# Changing a minibinder against a bacterial M24 metallopeptidase

The target is a bacterial metallopeptidase of the M24 family, possibly just one domain of it. The site combines a helical face, an exposed strand edge and the N-terminal loop.

Target sequence: MSITTQDELAGMQRAGRVVADALAAMREAVVPGATPADIEAVGADILRRHGARAAPVVVYDAPCAAFISVNDAVVHGLPTRTRLRAGDLVKIDVTPQLDGFIADGAITVPVEPSTSRGRRLAQSAERALAS

Starting binder, 76 residues: MTLKVRVKRGILRIQDDEGIGLYHKLDANLSDEEEVVRAVTEFAEKLYGKKFLVASVSFEDGIWNITLREDEDANQ

Backbone model:
């Protein structure tokens, strides 16, 4: 019989918070003009800030590491300059390990037509180039 | 709150309504449905601090699938 301590419960919950934070931040990065590498970097930064790393997990077909697919195409090894377009469907799957605890989660995010935030970023880049 | 739980080869994955899955090693006789269900339910109650009712149980291809629903009356 395994006895689950308060420390084990807290550790599991911390790993879950890493997933939640990573998915939330990566979701916000799913905008027209972003690359899959931009989104991966956002997730990697969240894991690093928590002291977590991608877990090499194969049990229950759990993902071994975070990865991104665009319209069901896994983008491993693809050029980082491939830019998302409105109407693309992005699947994000993260599996952090923190202090020996593993959690995972996935979201599917449609790339929306330009948001006011995305429009501001694009406008700022155009102005910088014109100056 | 609804929890979806998978148990395969003694490894529990418990998933909440937001899709966050947490992993844990389950210490139970995996051929005994009552023991598995009790162990899963007790674990979920400790993890989330809530009482749960078993909504469904199935076993297929070596995998237990258990759905727990929050017992709203007990969790006032």
């Amino acid at each position: 019989m395994s006895i689950t301590t308060q420390d084990e419960l807290a550790g599991m919950q911390r790993a879950g918070r890493v997933v939640a934070d990573a998915l939330a931040a990566m979701r916000e990065a799913v905008v027209p003009g972003a690359t899959p590498a931009d989104i991966e970097a956002v997730g990697a930064d969240i894991l690093r800030r928590h002291g977590a790393r991608a877990a090499p997990v194969v049990v229950y077909d759990a993902p071994c590491a975070a990865f991104i697919s665009v319209n069901d195409a896994v983008v491993h090894g693809l050029p980082t300059r491939t830019r998302l377009r409105a109407g693309d469907l992005v699947k994000i799957d993260v599996t952090p390990q923190l202090d020996g605890f593993i959690a995972d989660g996935a979201i599917t995010v449609p790339v929306e037509p330009s948001t006011s935030r995305g429009r501001r970023l694009a406008q700022s880049a155009e102005r910088a180039l014109a100056s | 709150m609804t929890l979806k739980v998978r148990v395969k080869r003694g490894i529990l994955r418990i998933q909440d309504d937001e899709g966050i899955g947490l992993y844990h090693k389950l210490d139970a006789n995996l051929s005994d449905e009552e023991e598995v269900v009790r162990a899963v339910t007790e674990f979920a109650e400790k993890l989330y601090g809530k009482k749960f009712l078993v909504a469904s149980v199935s076993f297929e291809d070596g995998i237990w699938n258990i759905t727990l629903r929050e017992d709203e009356d007990a969790n006032q």

The binder's third strand paired with the target's strand at Ile102 and Asp104, while its first helix lay against the target's Leu9, Met12 and Gln13. Each mutant was built on the best design so far, the incumbent, and compared with it. All structures and binding effects here were predicted by computation, and none was measured.

## Leu22Asp

Changing leucine 22 to aspartate was predicted to reduce affinity sharply. The leucine, on the binder's third strand, had rested against the target's Met12, and the mutant could not be placed reliably. A carboxylate probably cost too much to bury beside that nonpolar side chain.

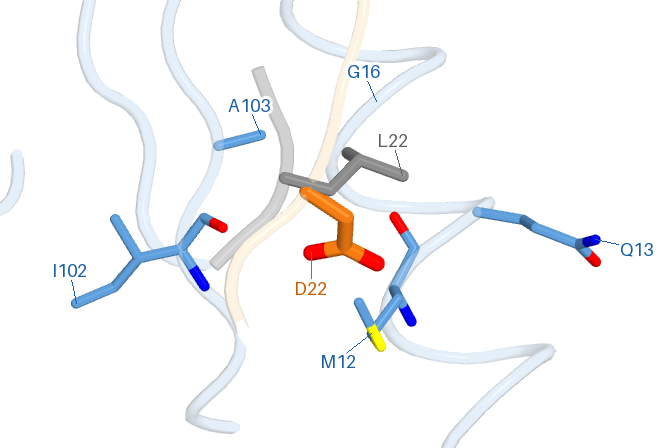
Leu22Asp laid onto the earlier pose near target Met12, Ile102 and Ala103, with the old side chain gray, the new one orange and the target blue. In every panel, a dashed line is a polar contact in that particular model; the text counts only contacts that most of the models share.

## Tyr23Glu, Phe43Tyr and Leu47His

Tyrosine 23 to glutamate, phenylalanine 43 to tyrosine and leucine 47 to histidine were evaluated together, and the computed call was strongly unfavorable. No dependable binding mode emerged. Tyr23 had covered the target's Ile102 through Asp104, and both helix residues had touched its Met12. Each replacement added polarity, so any could have contributed.

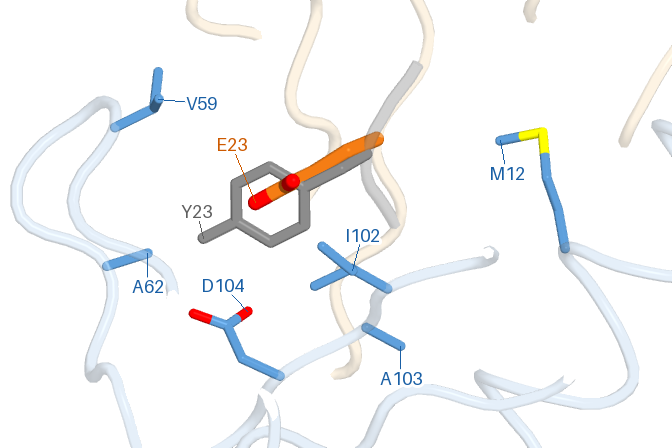
Tyr23Glu laid onto the earlier pose near target Ile102, Ala103 and Asp104.

## Leu47Val

For the leucine 47 to valine mutant, the modelled interface bound worse. Valine kept the contact with the target's Leu9 and the backbone hydrogen bond to its Gln13, but no longer nestled against Met12 or Gln13. This helix position seemed to need leucine's longer reach.

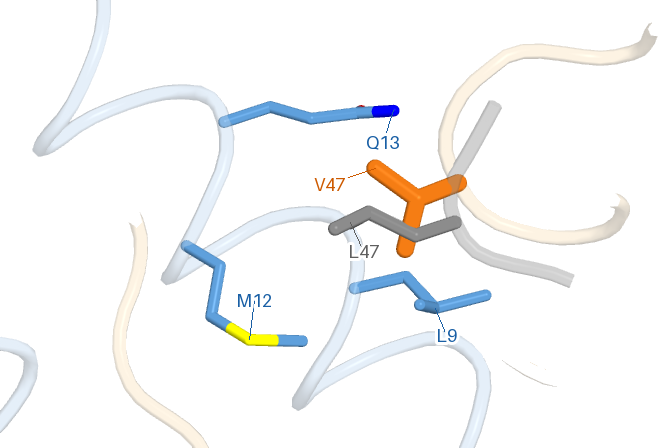
Leu47Val with target Leu9, Met12 and Gln13.

## Leu22Val, His24Leu and Asp27Tyr

As a result of leucine 22 to valine, histidine 24 to leucine and aspartate 27 to tyrosine, predicted affinity was lost. Val22 only grazed the target's Met12, while Leu24 kept its Met12 contact but gave up the hydrogen bond to Thr4. Tyr27, in a loop, newly reached the target's Met1. The binder also shifted, and its Ile11 stopped leaning on the target's Tyr60. No single change could be blamed.

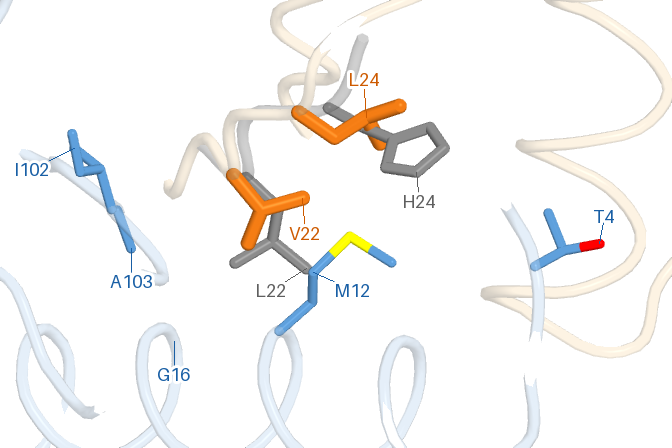
Leu22Val and His24Leu with target Thr4, Met12, Ile102 and Ala103.

## Leu22Ala

Incorporating leucine 22 to alanine was expected to reduce affinity. The binder settled in a different pose, with Ala22 brushing the target's Val74 and His76 instead of meeting Met12. Alanine introduced no charge, which suggested that leucine's bulk helped hold the original arrangement.

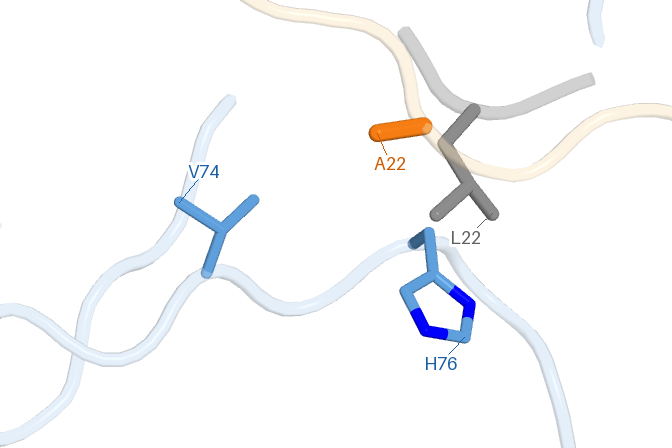
Leu22Ala near target Val74 and His76, with the old binder laid onto the new pose.

## Arg13Ala, Phe43Leu and Lys46Arg

Arginine 13 to alanine, phenylalanine 43 to leucine and lysine 46 to arginine were assessed together, and the prediction was strongly unfavorable. The complex was too uncertain to interpret. Alanine could not replace the salt bridge from Arg13, on the second strand, to the target's Asp104. The helix changes also altered side chains beside the target's Met12 and Leu9, leaving the cause open.

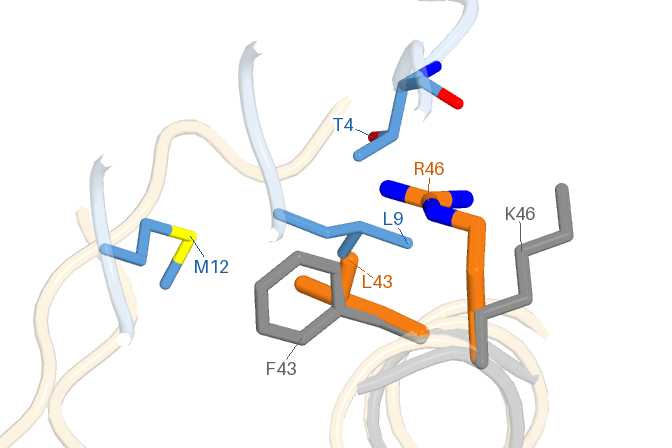
Phe43Leu and Lys46Arg laid onto the earlier pose near target Thr4, Leu9 and Met12.

## His24Tyr

For the histidine 24 to tyrosine mutant, the interface was predicted to bind better. Like histidine, tyrosine hydrogen-bonded to the target's Thr4 and touched Met12, but it added a hydrogen bond to Glu8 and lay against both Thr4 and Glu8. A longer ring with a polar tip apparently suited this partly polar corner. The mutant became the incumbent.

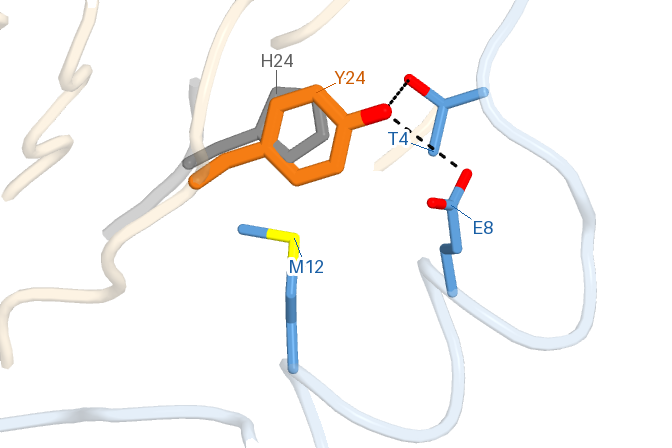
His24Tyr with target Thr4, Glu8 and Met12.

## Leu3Asn, Tyr24His and Phe43Leu

With leucine 3 to asparagine, tyrosine 24 to histidine and phenylalanine 43 to leucine, much predicted affinity was lost. No convincing pose remained. The reversion removed the tyrosine that had reached the target's Glu8, and Phe43 had touched its Thr4 and Met12. The binder's Leu3 had made no steady target contact, so asparagine might have disturbed the binder's own fold.

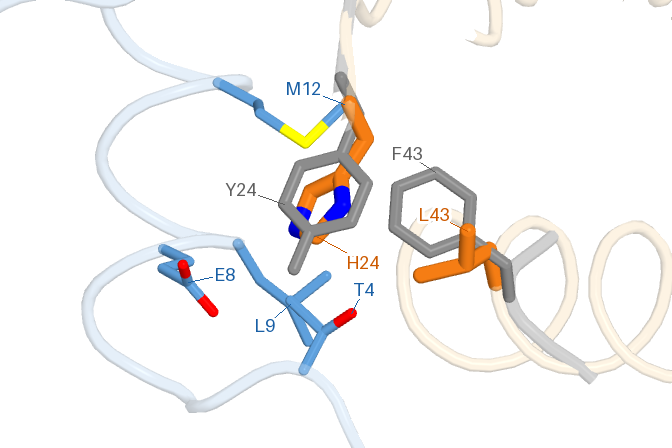
Tyr24His and Phe43Leu laid onto the earlier pose near target Thr4, Glu8 and Met12.

## Gly19Leu

Introducing glycine 19 to leucine was computed to reduce affinity. The glycine, on the third strand, had skimmed the target's Asp104 through Ala106. Leucine reached the target's Ala130, but the binder lost contacts from Ile20 to target Gly16 and from Phe43 to target Thr4. Accommodating the new side chain may have loosened the fit elsewhere.

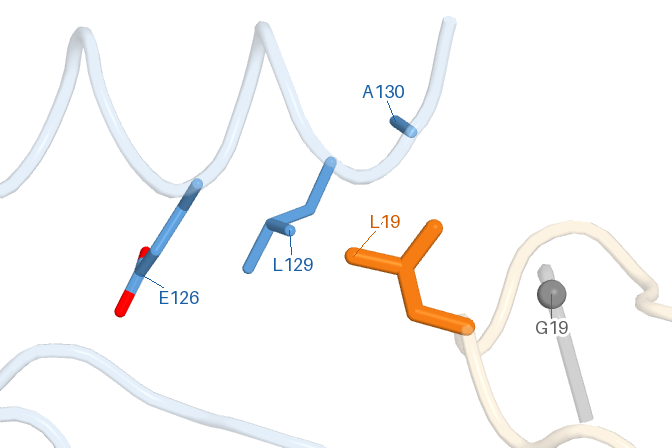
Gly19Leu with target Glu126, Leu129 and Ala130.

## Glu35Gln, Ala39Pro and Phe43Leu

Glutamate 35 to glutamine, alanine 39 to proline and phenylalanine 43 to leucine were evaluated together, and the computed call was favorable. All lay in the first helix. Pro39 rested against the target's Ile3, whereas alanine had only grazed Met1. Leu43 kept the contacts with target Thr4 and Met12, and position 35 still had no steady partner. The binder's Lys46 settled against target Leu9, while its Ile20 left target Gly16.

The helix may have seated better, though no change could be credited alone. All three were carried forward in the new incumbent.

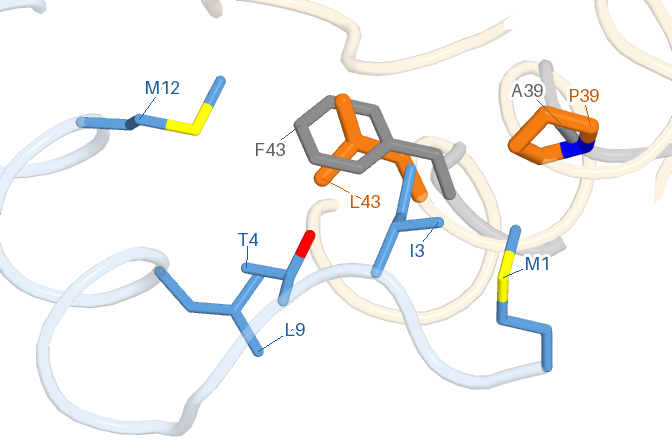
Phe43Leu and Ala39Pro with target Met1, Ile3, Thr4 and Met12.

## Gly19Ile, Tyr24Gln and Glu42Ser

For the mutant combining glycine 19 to isoleucine, tyrosine 24 to glutamine and glutamate 42 to serine, predicted binding was far worse. Its placement was unreliable. Tyr24 had by then been hydrogen-bonding to the target's Glu8 and Ile3 backbone, and glutamine lacked its ring for covering Met12. Bulk at position 19 was another suspect, while Glu42 had only skimmed the target's N-terminus.

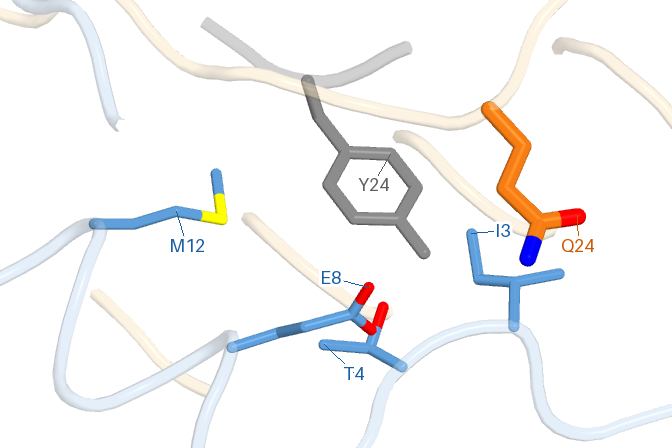
Tyr24Gln laid onto the earlier pose near target Ile3, Glu8 and Met12.

## Leu22Ala, Glu42Val and Leu43His

As a result of leucine 22 to alanine, glutamate 42 to valine and leucine 43 to histidine, expected affinity fell steeply. No trustworthy complex formed. Both leucines had touched the target's Met12, so shrinking one and making the other polar plausibly undermined that patch. The part played by the peripheral Val42 was unknown.

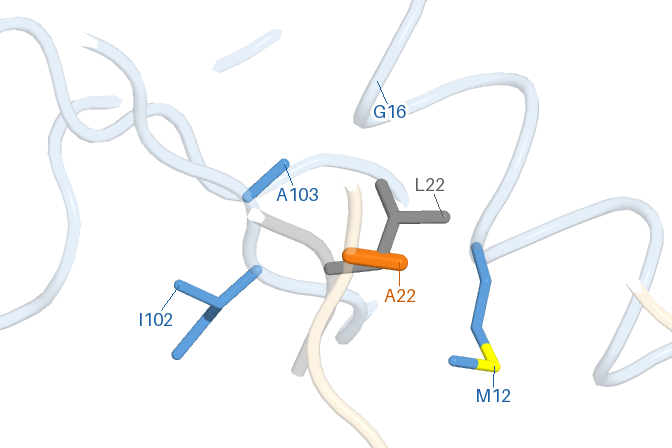
Leu22Ala laid onto the earlier pose near target Met12, Ile102 and Ala103.

## Leu43Glu

Incorporating leucine 43 to glutamate was predicted to reduce affinity greatly. Leucine had lain against the target's Thr4 and Met12, and without it the binder found no well-defined position. Phenylalanine and leucine had both fitted here, so burying a charge was the likely problem.

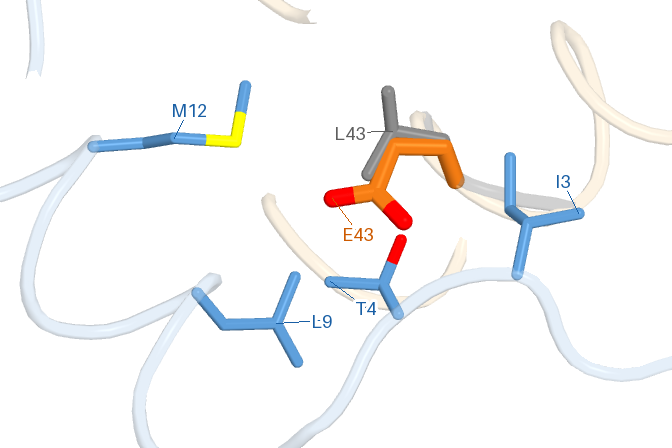
Leu43Glu laid onto the earlier pose near target Thr4, Leu9 and Met12.

## Gly21His

Glycine 21 to histidine was evaluated, and the modelled effect on binding was strongly unfavorable. Histidine preserved the backbone pairing with the target's Asp104, and even added a hydrogen bond and close contact with it. However, the binder's Arg13 lost its salt bridge to that aspartate. Glycine had probably left room for the more valuable interaction.

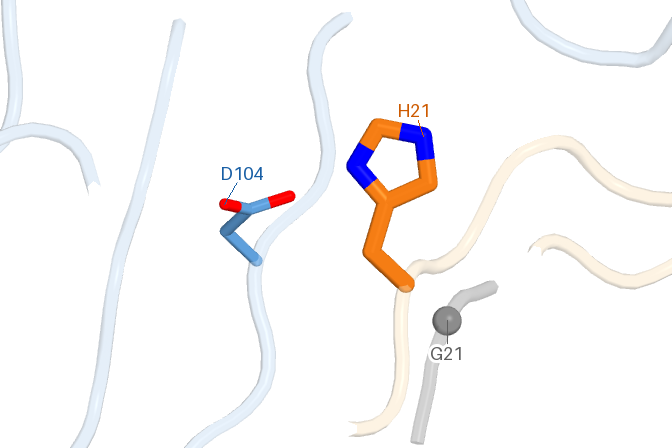
Gly21His with target Asp104.

## Arg13Phe

For the arginine 13 to phenylalanine mutant, the interface was expected to bind far worse. No credible pose was found. An uncharged ring could not pair with the target's Asp104 as arginine had, and this lone change strengthened the case for the salt bridge.

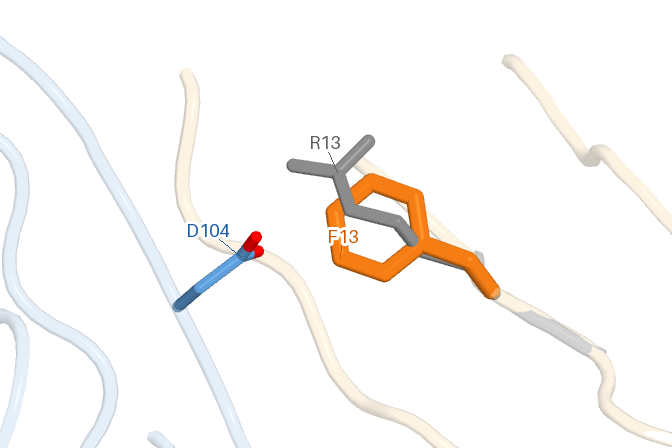
Arg13Phe laid onto the earlier pose near target Asp104.

## Arg13Phe, Ile20Val and Leu22Val

Following arginine 13 to phenylalanine, isoleucine 20 to valine and leucine 22 to valine, predicted affinity dropped heavily. The binding mode was again unresolved. The valines shortened side chains that had met the target's Val19, Ala20 and Met12, but Phe13 alone had caused a similar loss, so their own cost could not be read.

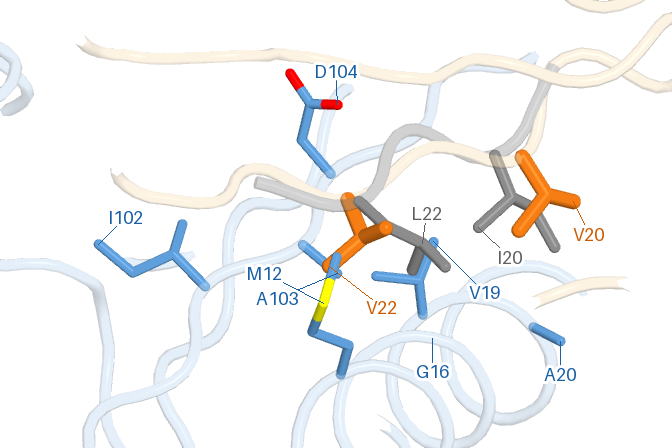
Leu22Val and Ile20Val laid onto the earlier pose near target Met12, Val19 and Ala20.

## Tyr23Phe

Incorporating tyrosine 23 to phenylalanine was predicted to leave affinity about the same. The ring still covered the target's Ile102 through Asp104, and the backbone hydrogen bond to Ile102 held. The hydrogen bond to Asp104 disappeared, while a contact with target Tyr60 appeared. The hydroxyl therefore seemed dispensable, but the incumbent kept its tyrosine.

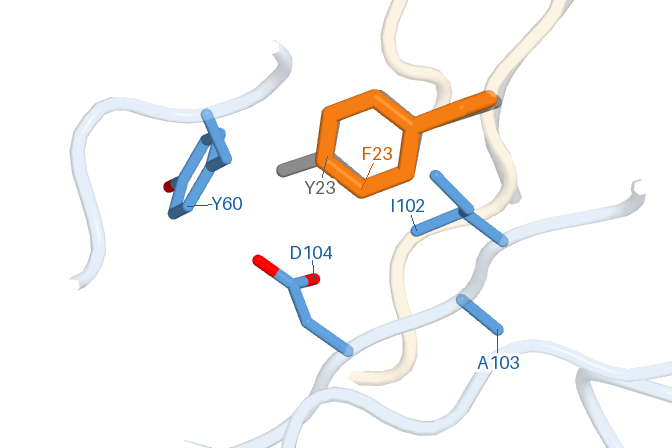
Tyr23Phe with target Tyr60, Ile102, Ala103 and Asp104.

## Arg13Lys, Ile20Gln and Tyr23Phe

Arginine 13 to lysine, isoleucine 20 to glutamine and tyrosine 23 to phenylalanine were assessed together, and the computed call was strongly unfavorable. The mutant had no reliable placement. Phe23 had been tolerated alone, which pointed to the other changes or to the combination. Lysine may not have matched arginine's geometry at the target's Asp104, and glutamine brought polarity to its Val19 and Ala20.

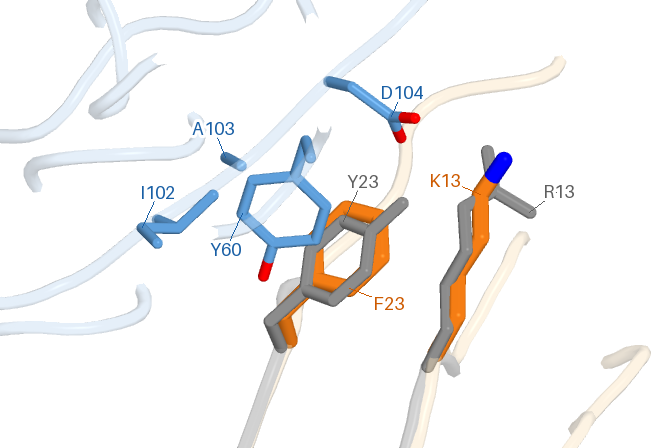
Tyr23Phe and Arg13Lys laid onto the earlier pose near target Tyr60, Ile102 and Asp104.

## The best design and what the target wants

The best design carried histidine 24 to tyrosine, glutamate 35 to glutamine, alanine 39 to proline and phenylalanine 43 to leucine. It was predicted to bind far better than the start, with a confidently modelled interface.

Final sequence: MTLKVRVKRGILRIQDDEGIGLYYKLDANLSDEEQVVRPVTELAEKLYGKKFLVASVSFEDGIWNITLREDEDANQ

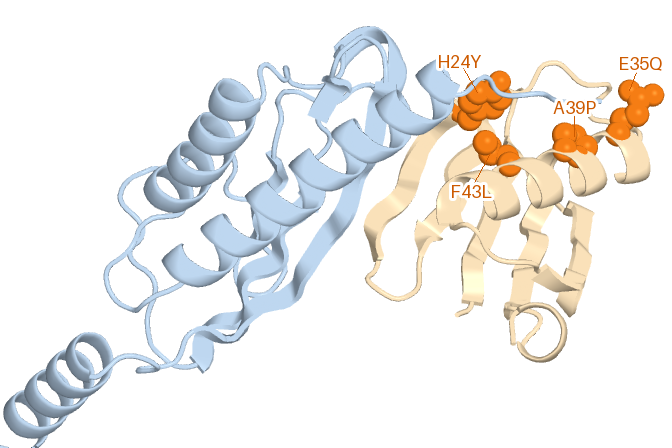
The whole final complex, with the target pale blue, the binder pale orange and side chains differing from the start as orange spheres.

The predictions favored a binder that paired with the target's strand through the backbones of positions 21 and 23, with an aromatic ring at 23 and Arg13 bridging to the target's Asp104. They favored nonpolar cover for the target's Met12 from leucines at 22, 43 and 47, with Tyr24 joining that patch while hydrogen-bonding to the target's Glu8. At the edges, the binder's Ile20 met target Val19 and Ala20, and its Pro39 met target Ile3, though neither position was tested alone.

The changes to avoid, by these predictions, were acidic residues at 22 or 43, shorter side chains at 22 or 47, bulk in place of the glycines at 19 and 21, and anything that cost Arg13 its salt bridge, even in exchange for new contacts.